The target is a nucleotidyltransferase domain-containing protein from Lactococcus.

Target sequence: MSVLSMKEIVEKIRPIIKEYQIPEVWIFGSYARNEASENSDIDLVVNSSDIDDYAFLFDLEEKIEKVLNRSVDIIEEETLYNKRTPQRERFNTSVRNEMFKLI

Starting minibinder sequence: MTYPEYWKALFRFKAALRALPPEEQEAALARMRRIRREARSRETFERLARESSGPFRAAIEAPGDGGDEDVREFRRMLDEILARQ

Every structure and every change in binding described here comes from a computational model that scores predicted interfaces, and none is measured.

The first step changes the binder's aspartate 70 to serine. In the starting design, our initial reference, Asp70 sits in the fourth helix and forms salt bridges with the target's Arg84 and Arg88. Predicted binding is reduced. Ser70 holds no steady contact, and several others lapse, including the bridge from binder Asp68 to Arg88. The binder's Gln85 gains backbone hydrogen bonds with target Thr85, but these apparently cannot make up for losing a negative charge beside the arginines.

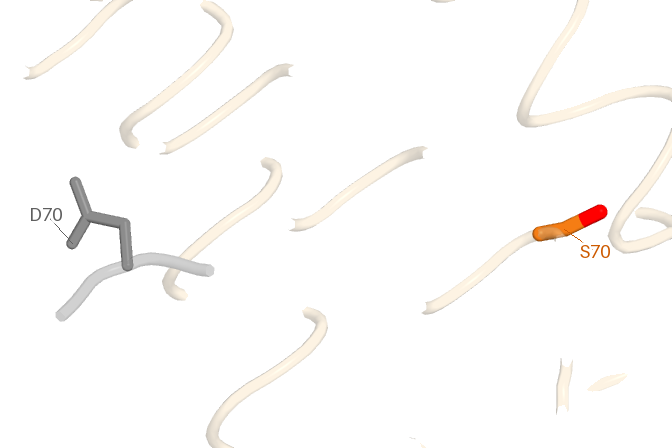
Aspartate 70 to serine, with no target residue near enough to draw; throughout the close-ups, the old side chain is gray, the new one orange and target residues blue. The close-ups each come from a single predicted structure, whose polar contacts are dashed; some don't hold up in repeat predictions, and the text doesn't count them.

Next comes alanine 16 to leucine, in the binder's first helix, where the alanine only grazes target Arg88. The variant scores below the reference. The model cannot place it with confidence, so its contacts are unknown, though there may simply be too little room for a leucine.

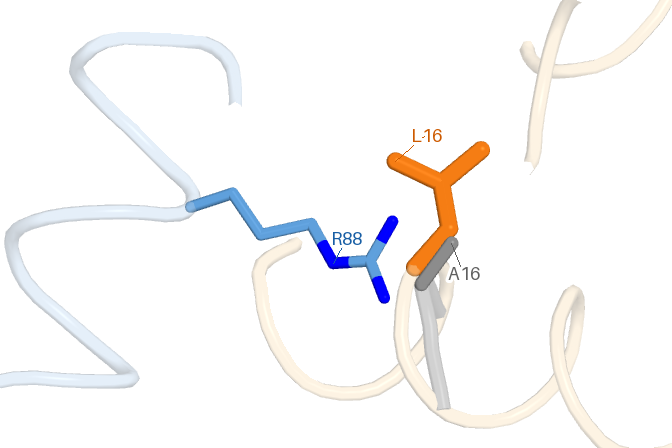
Alanine 16 to leucine, beside target Arg88.

Earlier in that helix, binder Lys8 lies against the target's Tyr54, and this step takes lysine 8 to serine. The design is predicted to bind far worse, and no reliable pose emerges. Lysine has a long hydrocarbon stem that can cover an aromatic ring, and serine is probably too short to do the same.

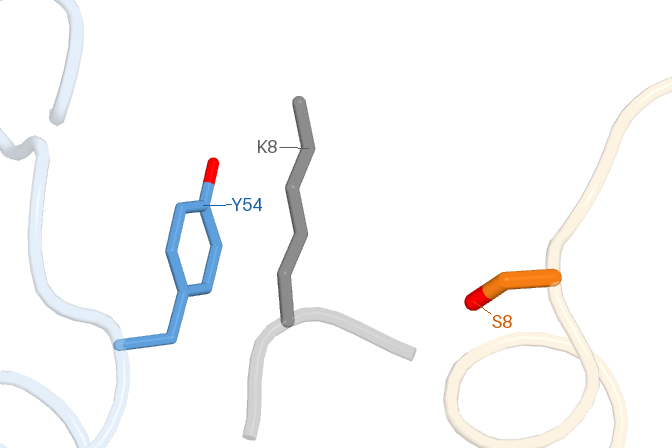
Lysine 8 to serine, overlaid on the reference pose with target Tyr54.

The same contact with Tyr54 is at stake in lysine 8 to phenylalanine. This mutation ranks far lower than the reference and also leaves the pose uncertain. Since neither a small polar residue nor a large ring substitutes, the position may need lysine's particular combination of flexible reach and positive charge.

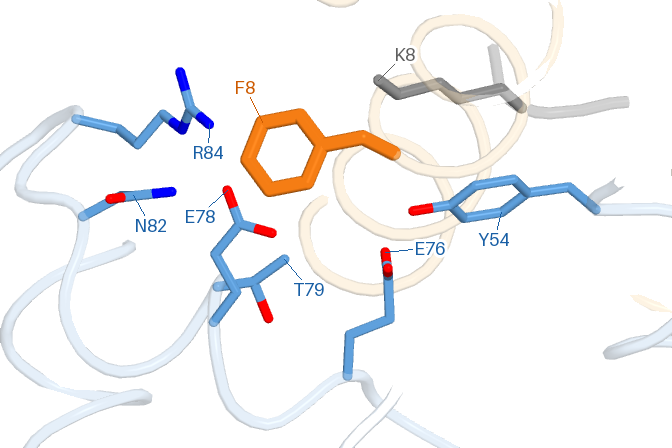
Lysine 8 to phenylalanine, overlaid on the reference pose with target Tyr54, Glu76 and Glu78.

In the loop before the binder's fourth helix, Asp68 rests against target Arg84 and pairs with Arg88. Changing aspartate 68 to phenylalanine greatly reduces predicted binding. The model settles on no trustworthy arrangement. A ring can in principle stack on arginine, but it cannot form a salt bridge, which is likely what counts here.

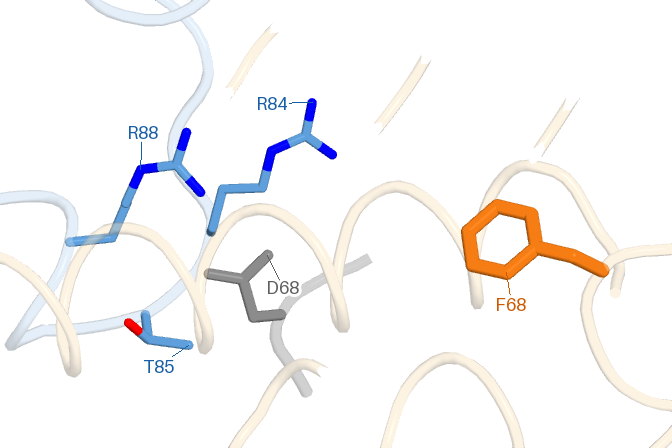
Aspartate 68 to phenylalanine, overlaid on the reference pose with target Arg84, Thr85 and Arg88.

The following step, arginine 36 to histidine, is in the binder's second helix. The arginine lies on target Phe58 and makes a salt bridge with Glu62. The variant scores far below the reference, without a dependable pose. Histidine is shorter and mostly neutral, so it presumably cannot both cover the ring and pair with the acid.

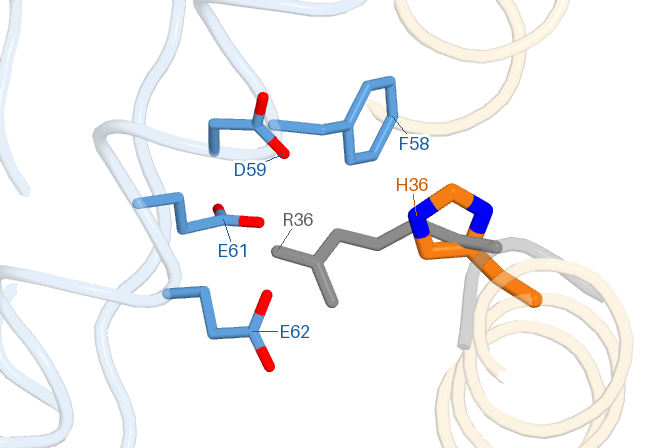
Arginine 36 to histidine, with target Phe58, Glu61 and Glu62.

Arginine 18 to glutamate reverses a charge in the binder's first helix. Arg18 packs against the target's Phe28, Asp73, Ile75 and Phe91, and forms salt bridges with Asp43 and Asp73. Predicted binding falls sharply, and the model loses confidence in the complex. In the original orientation the glutamate would face those aspartates, so attraction probably turns into repulsion.

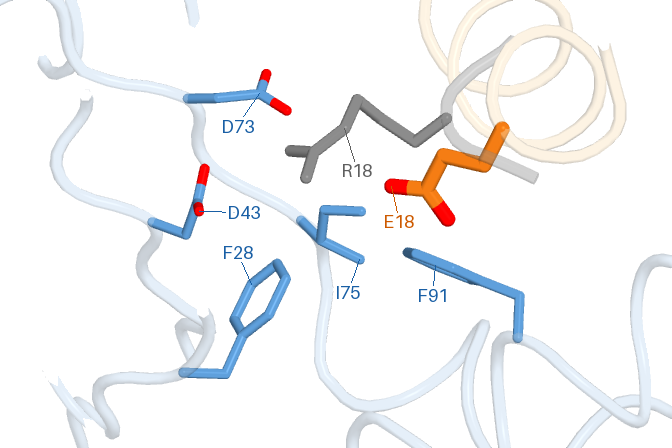
Arginine 18 to glutamate, overlaid on the reference pose with target Phe28, Asp43, Asp73, Ile75 and Phe91.

Returning to the binder loop that meets target Arg84 and Arg88, we have aspartate 68 to glutamine. This design ranks far lower, again with its placement unresolved. Glutamine is polar and can hydrogen-bond, yet it fares much as phenylalanine does. Both remove the negative charge, which strengthens the inference that the charge matters.

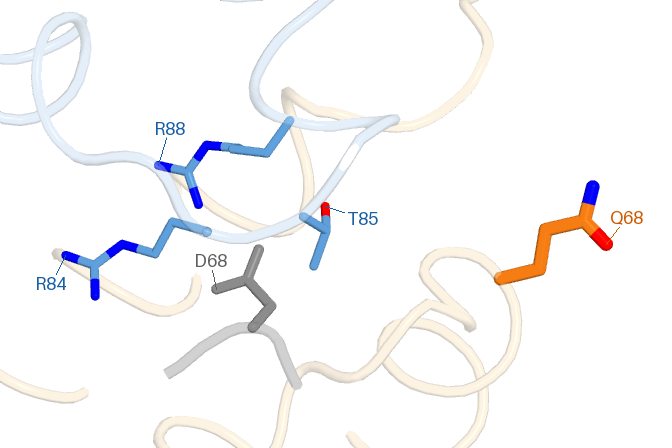
Aspartate 68 to glutamine, overlaid on the reference pose with target Arg84, Thr85 and Arg88.

Binder Leu20, in the loop just after the first helix, only brushes target Gln87. With leucine 20 to methionine, the design is predicted to bind much worse and cannot be positioned reliably. So light a contact does not explain that result. The leucine may instead help hold the binder's own shape.

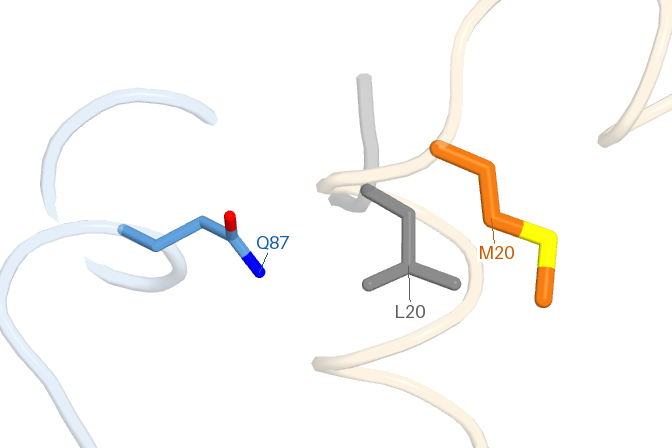
Leucine 20 to methionine, overlaid on the reference pose with target Gln87.

Another step takes glutamate 69 to arginine, in the binder's fourth helix, where the glutamate leans on target Arg84. The mutation scores below the reference. Arg69 ends up close to Arg84, positive beside positive, so losing the acid and adding repulsion is the likely cost.

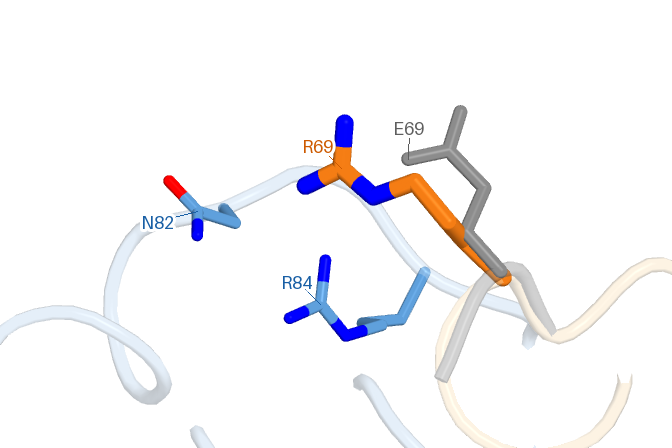
Glutamate 69 to arginine, with target Asn82 and Arg84.

One turn along that helix is the binder's Glu73, which has no steady contact with the target. The mutation is glutamate 73 to alanine. Predicted binding is greatly improved, and this design becomes the reference. Ala73 makes no lasting contact either, and binder Arg18 stops packing on target Ile75, so the contacts do not account for the gain. Alanine favors helices, and removing a charge from an acidic stretch might steady the segment bearing Asp68, Glu69 and Asp70, but that is conjecture.

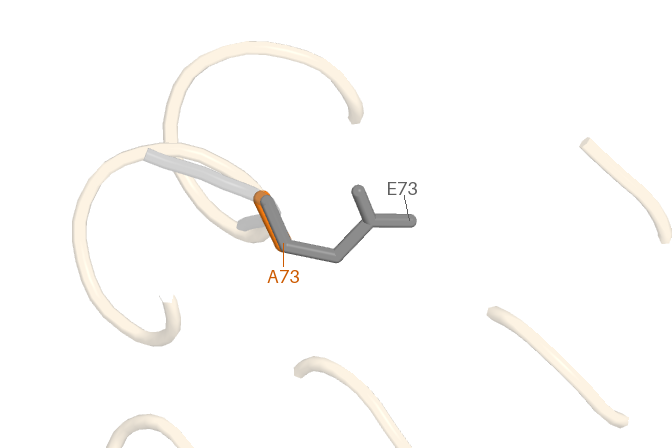
Glutamate 73 to alanine, with no target residue near enough to draw.

With Ala73 carried forward, binder Glu69 both packs on target Arg84 and forms a salt bridge with it. Here the step is glutamate 69 to tyrosine. The variant ranks far below the new reference and yields no convincing pose. Tyrosine and arginine both give up the negative charge, suggesting that Arg84 prefers an acidic partner at this position.

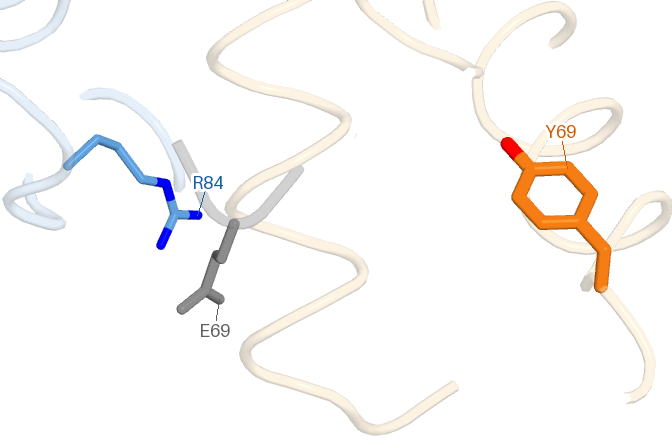
Glutamate 69 to tyrosine, overlaid on the reference pose with target Arg84.

Lysine 14 to isoleucine alters a well-connected residue in the binder's first helix. Lys14 packs on target Phe58, forms salt bridges with Glu61 and Asp73, and hydrogen-bonds to the backbone of Ile74. Predicted binding is strongly reduced, and the binder's position becomes uncertain. Isoleucine keeps some hydrocarbon surface but has no charged tip, so it probably leaves those polar groups without their partner.

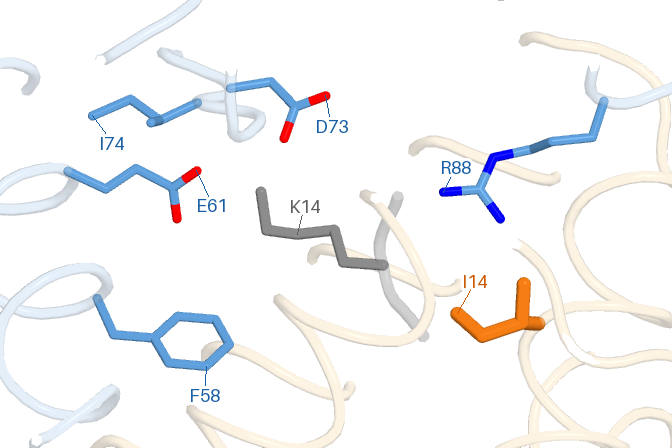
Lysine 14 to isoleucine, overlaid on the reference pose with target Phe58, Glu61, Asp73 and Ile74.

On the same face of that helix, binder Phe11 nestles among the target's Tyr54, Leu57, Phe58, Ile74 and Glu76. Mutating phenylalanine 11 to valine gives a design that scores far below the reference. Its contacts cannot be read with confidence. Valine is hydrophobic but much smaller, and would likely leave this largely nonpolar pocket underfilled.

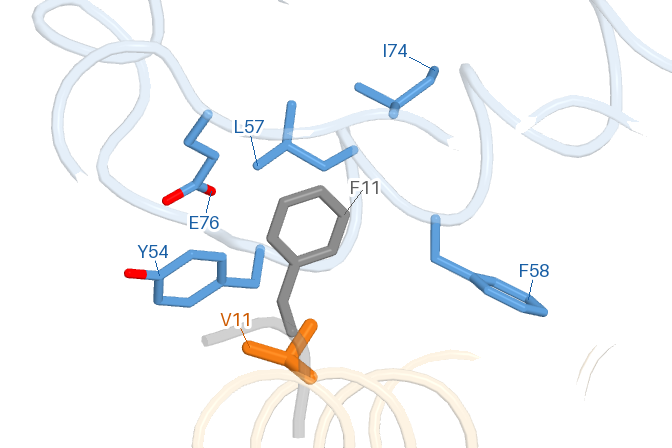
Phenylalanine 11 to valine, with target Tyr54, Leu57, Phe58, Ile74 and Glu76.

A turn earlier, binder Trp7 covers target Tyr54, Ala55 and Phe58, and this step changes tryptophan 7 to glutamine. The result is predicted to bind far worse, with no well-defined complex. A narrow, polar side chain presumably cannot replace the broad indole ring on this hydrophobic patch.

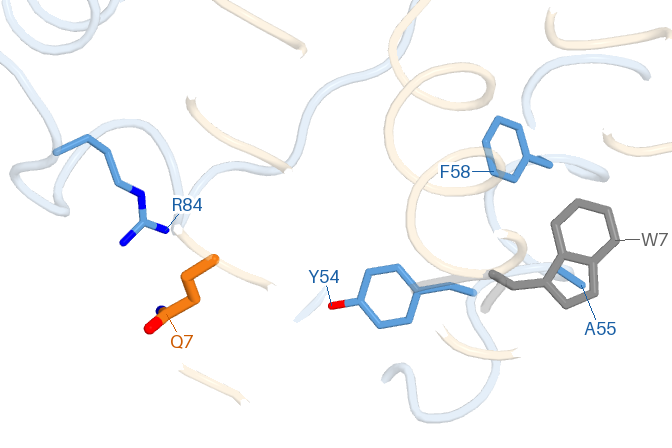
Tryptophan 7 to glutamine, overlaid on the reference pose with target Tyr54, Ala55 and Phe58.

Tryptophan 7 to tyrosine puts a different aromatic residue where the indole meets those same target residues. It ranks far lower than the reference, and the pose is again in doubt. Taken with the glutamine result, this suggests that aromatic character alone is not enough, and that the size and shape of tryptophan matter.

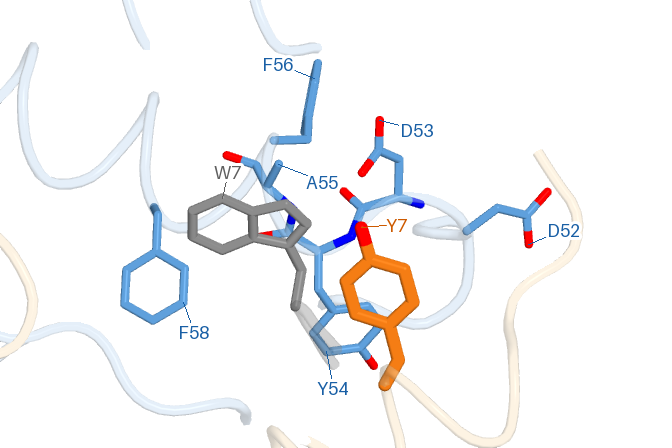
Tryptophan 7 to tyrosine, overlaid on the reference pose with target Tyr54, Ala55 and Phe58.

Back in the pocket lined by target Tyr54, Leu57, Phe58 and Ile74, the binder goes from phenylalanine 11 to glutamine. Predicted binding drops steeply, and the model offers no secure placement. Glutamine reaches further than valine but would bring an amide into greasy surroundings. Neither supplies a large, flat, nonpolar surface, which is probably what the site needs.

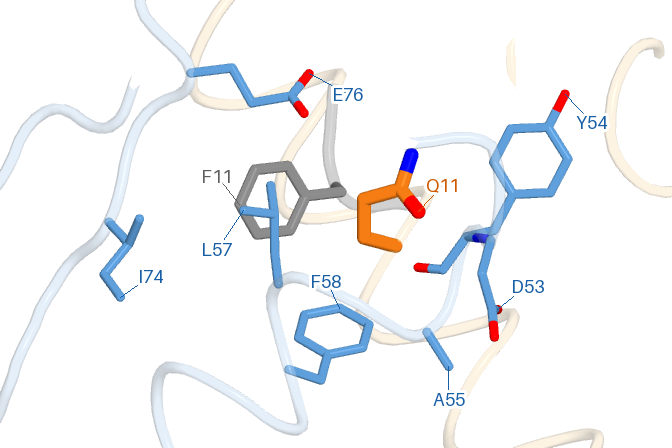
Phenylalanine 11 to glutamine, with target Tyr54, Leu57, Phe58, Ile74 and Glu76.

In the binder's third helix, Pro63 makes only glancing contact with target Gln87. The step is proline 63 to glutamine. This variant scores above the reference and replaces it. Gln63 touches Gln87 just as lightly, and the differences appear elsewhere. Binder Arg33 gains a salt bridge with target Asp73 while Lys14 loses its own, and Arg18 no longer packs on Phe28 or Asp73, though it keeps its salt bridges. Replacing a rigid proline may let the helices settle differently, but the contacts give no clear cause.

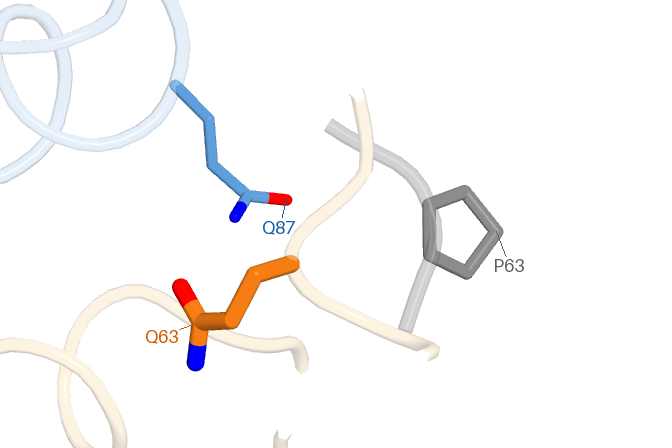
Proline 63 to glutamine, with the previous binder overlaid on the new pose beside target Gln87.

The best design overall therefore carries glutamate 73 to alanine and proline 63 to glutamine. It ranks far higher than the start, and its predicted interface is a confident one.

Final sequence: MTYPEYWKALFRFKAALRALPPEEQEAALARMRRIRREARSRETFERLARESSGPFRAAIEAQGDGGDEDVRAFRRMLDEILARQ

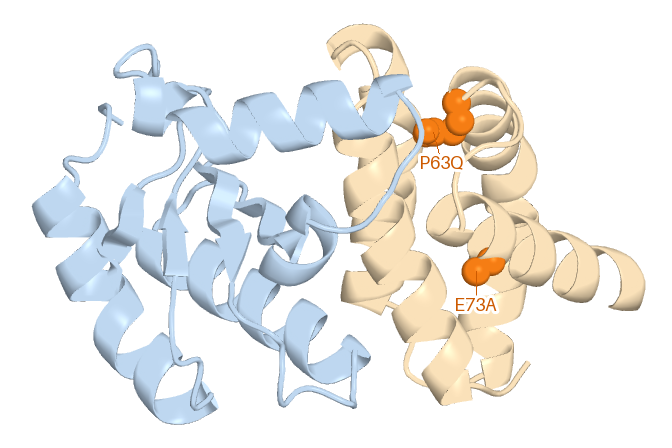
The final complex, with the target pale blue, the binder pale orange and the side chains that differ from the start as orange spheres.

For this target, the predictions favor large aromatic residues on the hydrophobic surface around its Tyr54 and Phe58. On the binder, that means tryptophan at position 7 and phenylalanine at 11, with the long stem of Lys8 against Tyr54. Leu10 and Met32 also pack on Phe58, although neither is tested.

Around that core, the predictions favor long, positive side chains facing the target's acids. In the final model, binder Lys14 pairs with Glu61, Arg18 with Asp43 and Asp73, and Arg36 with Glu61 and Glu65. The untested Arg12 reaches Glu76 and Glu78, and Arg33, also untested, reaches Asp41 and Asp73. The target's Arg84 and Arg88 call for the opposite charge, supplied by binder Asp68, Glu69 and Asp70.

The predictions argue against shrinking the aromatic anchors, neutralizing or reversing these charges, or making even the modest swaps tried at binder Ala16 and Leu20. Both gains come at positions with little or no target contact, so the favored approach is to preserve the contact residues and explore the helices that support them, remembering that light contact alone does not make a position safe to change.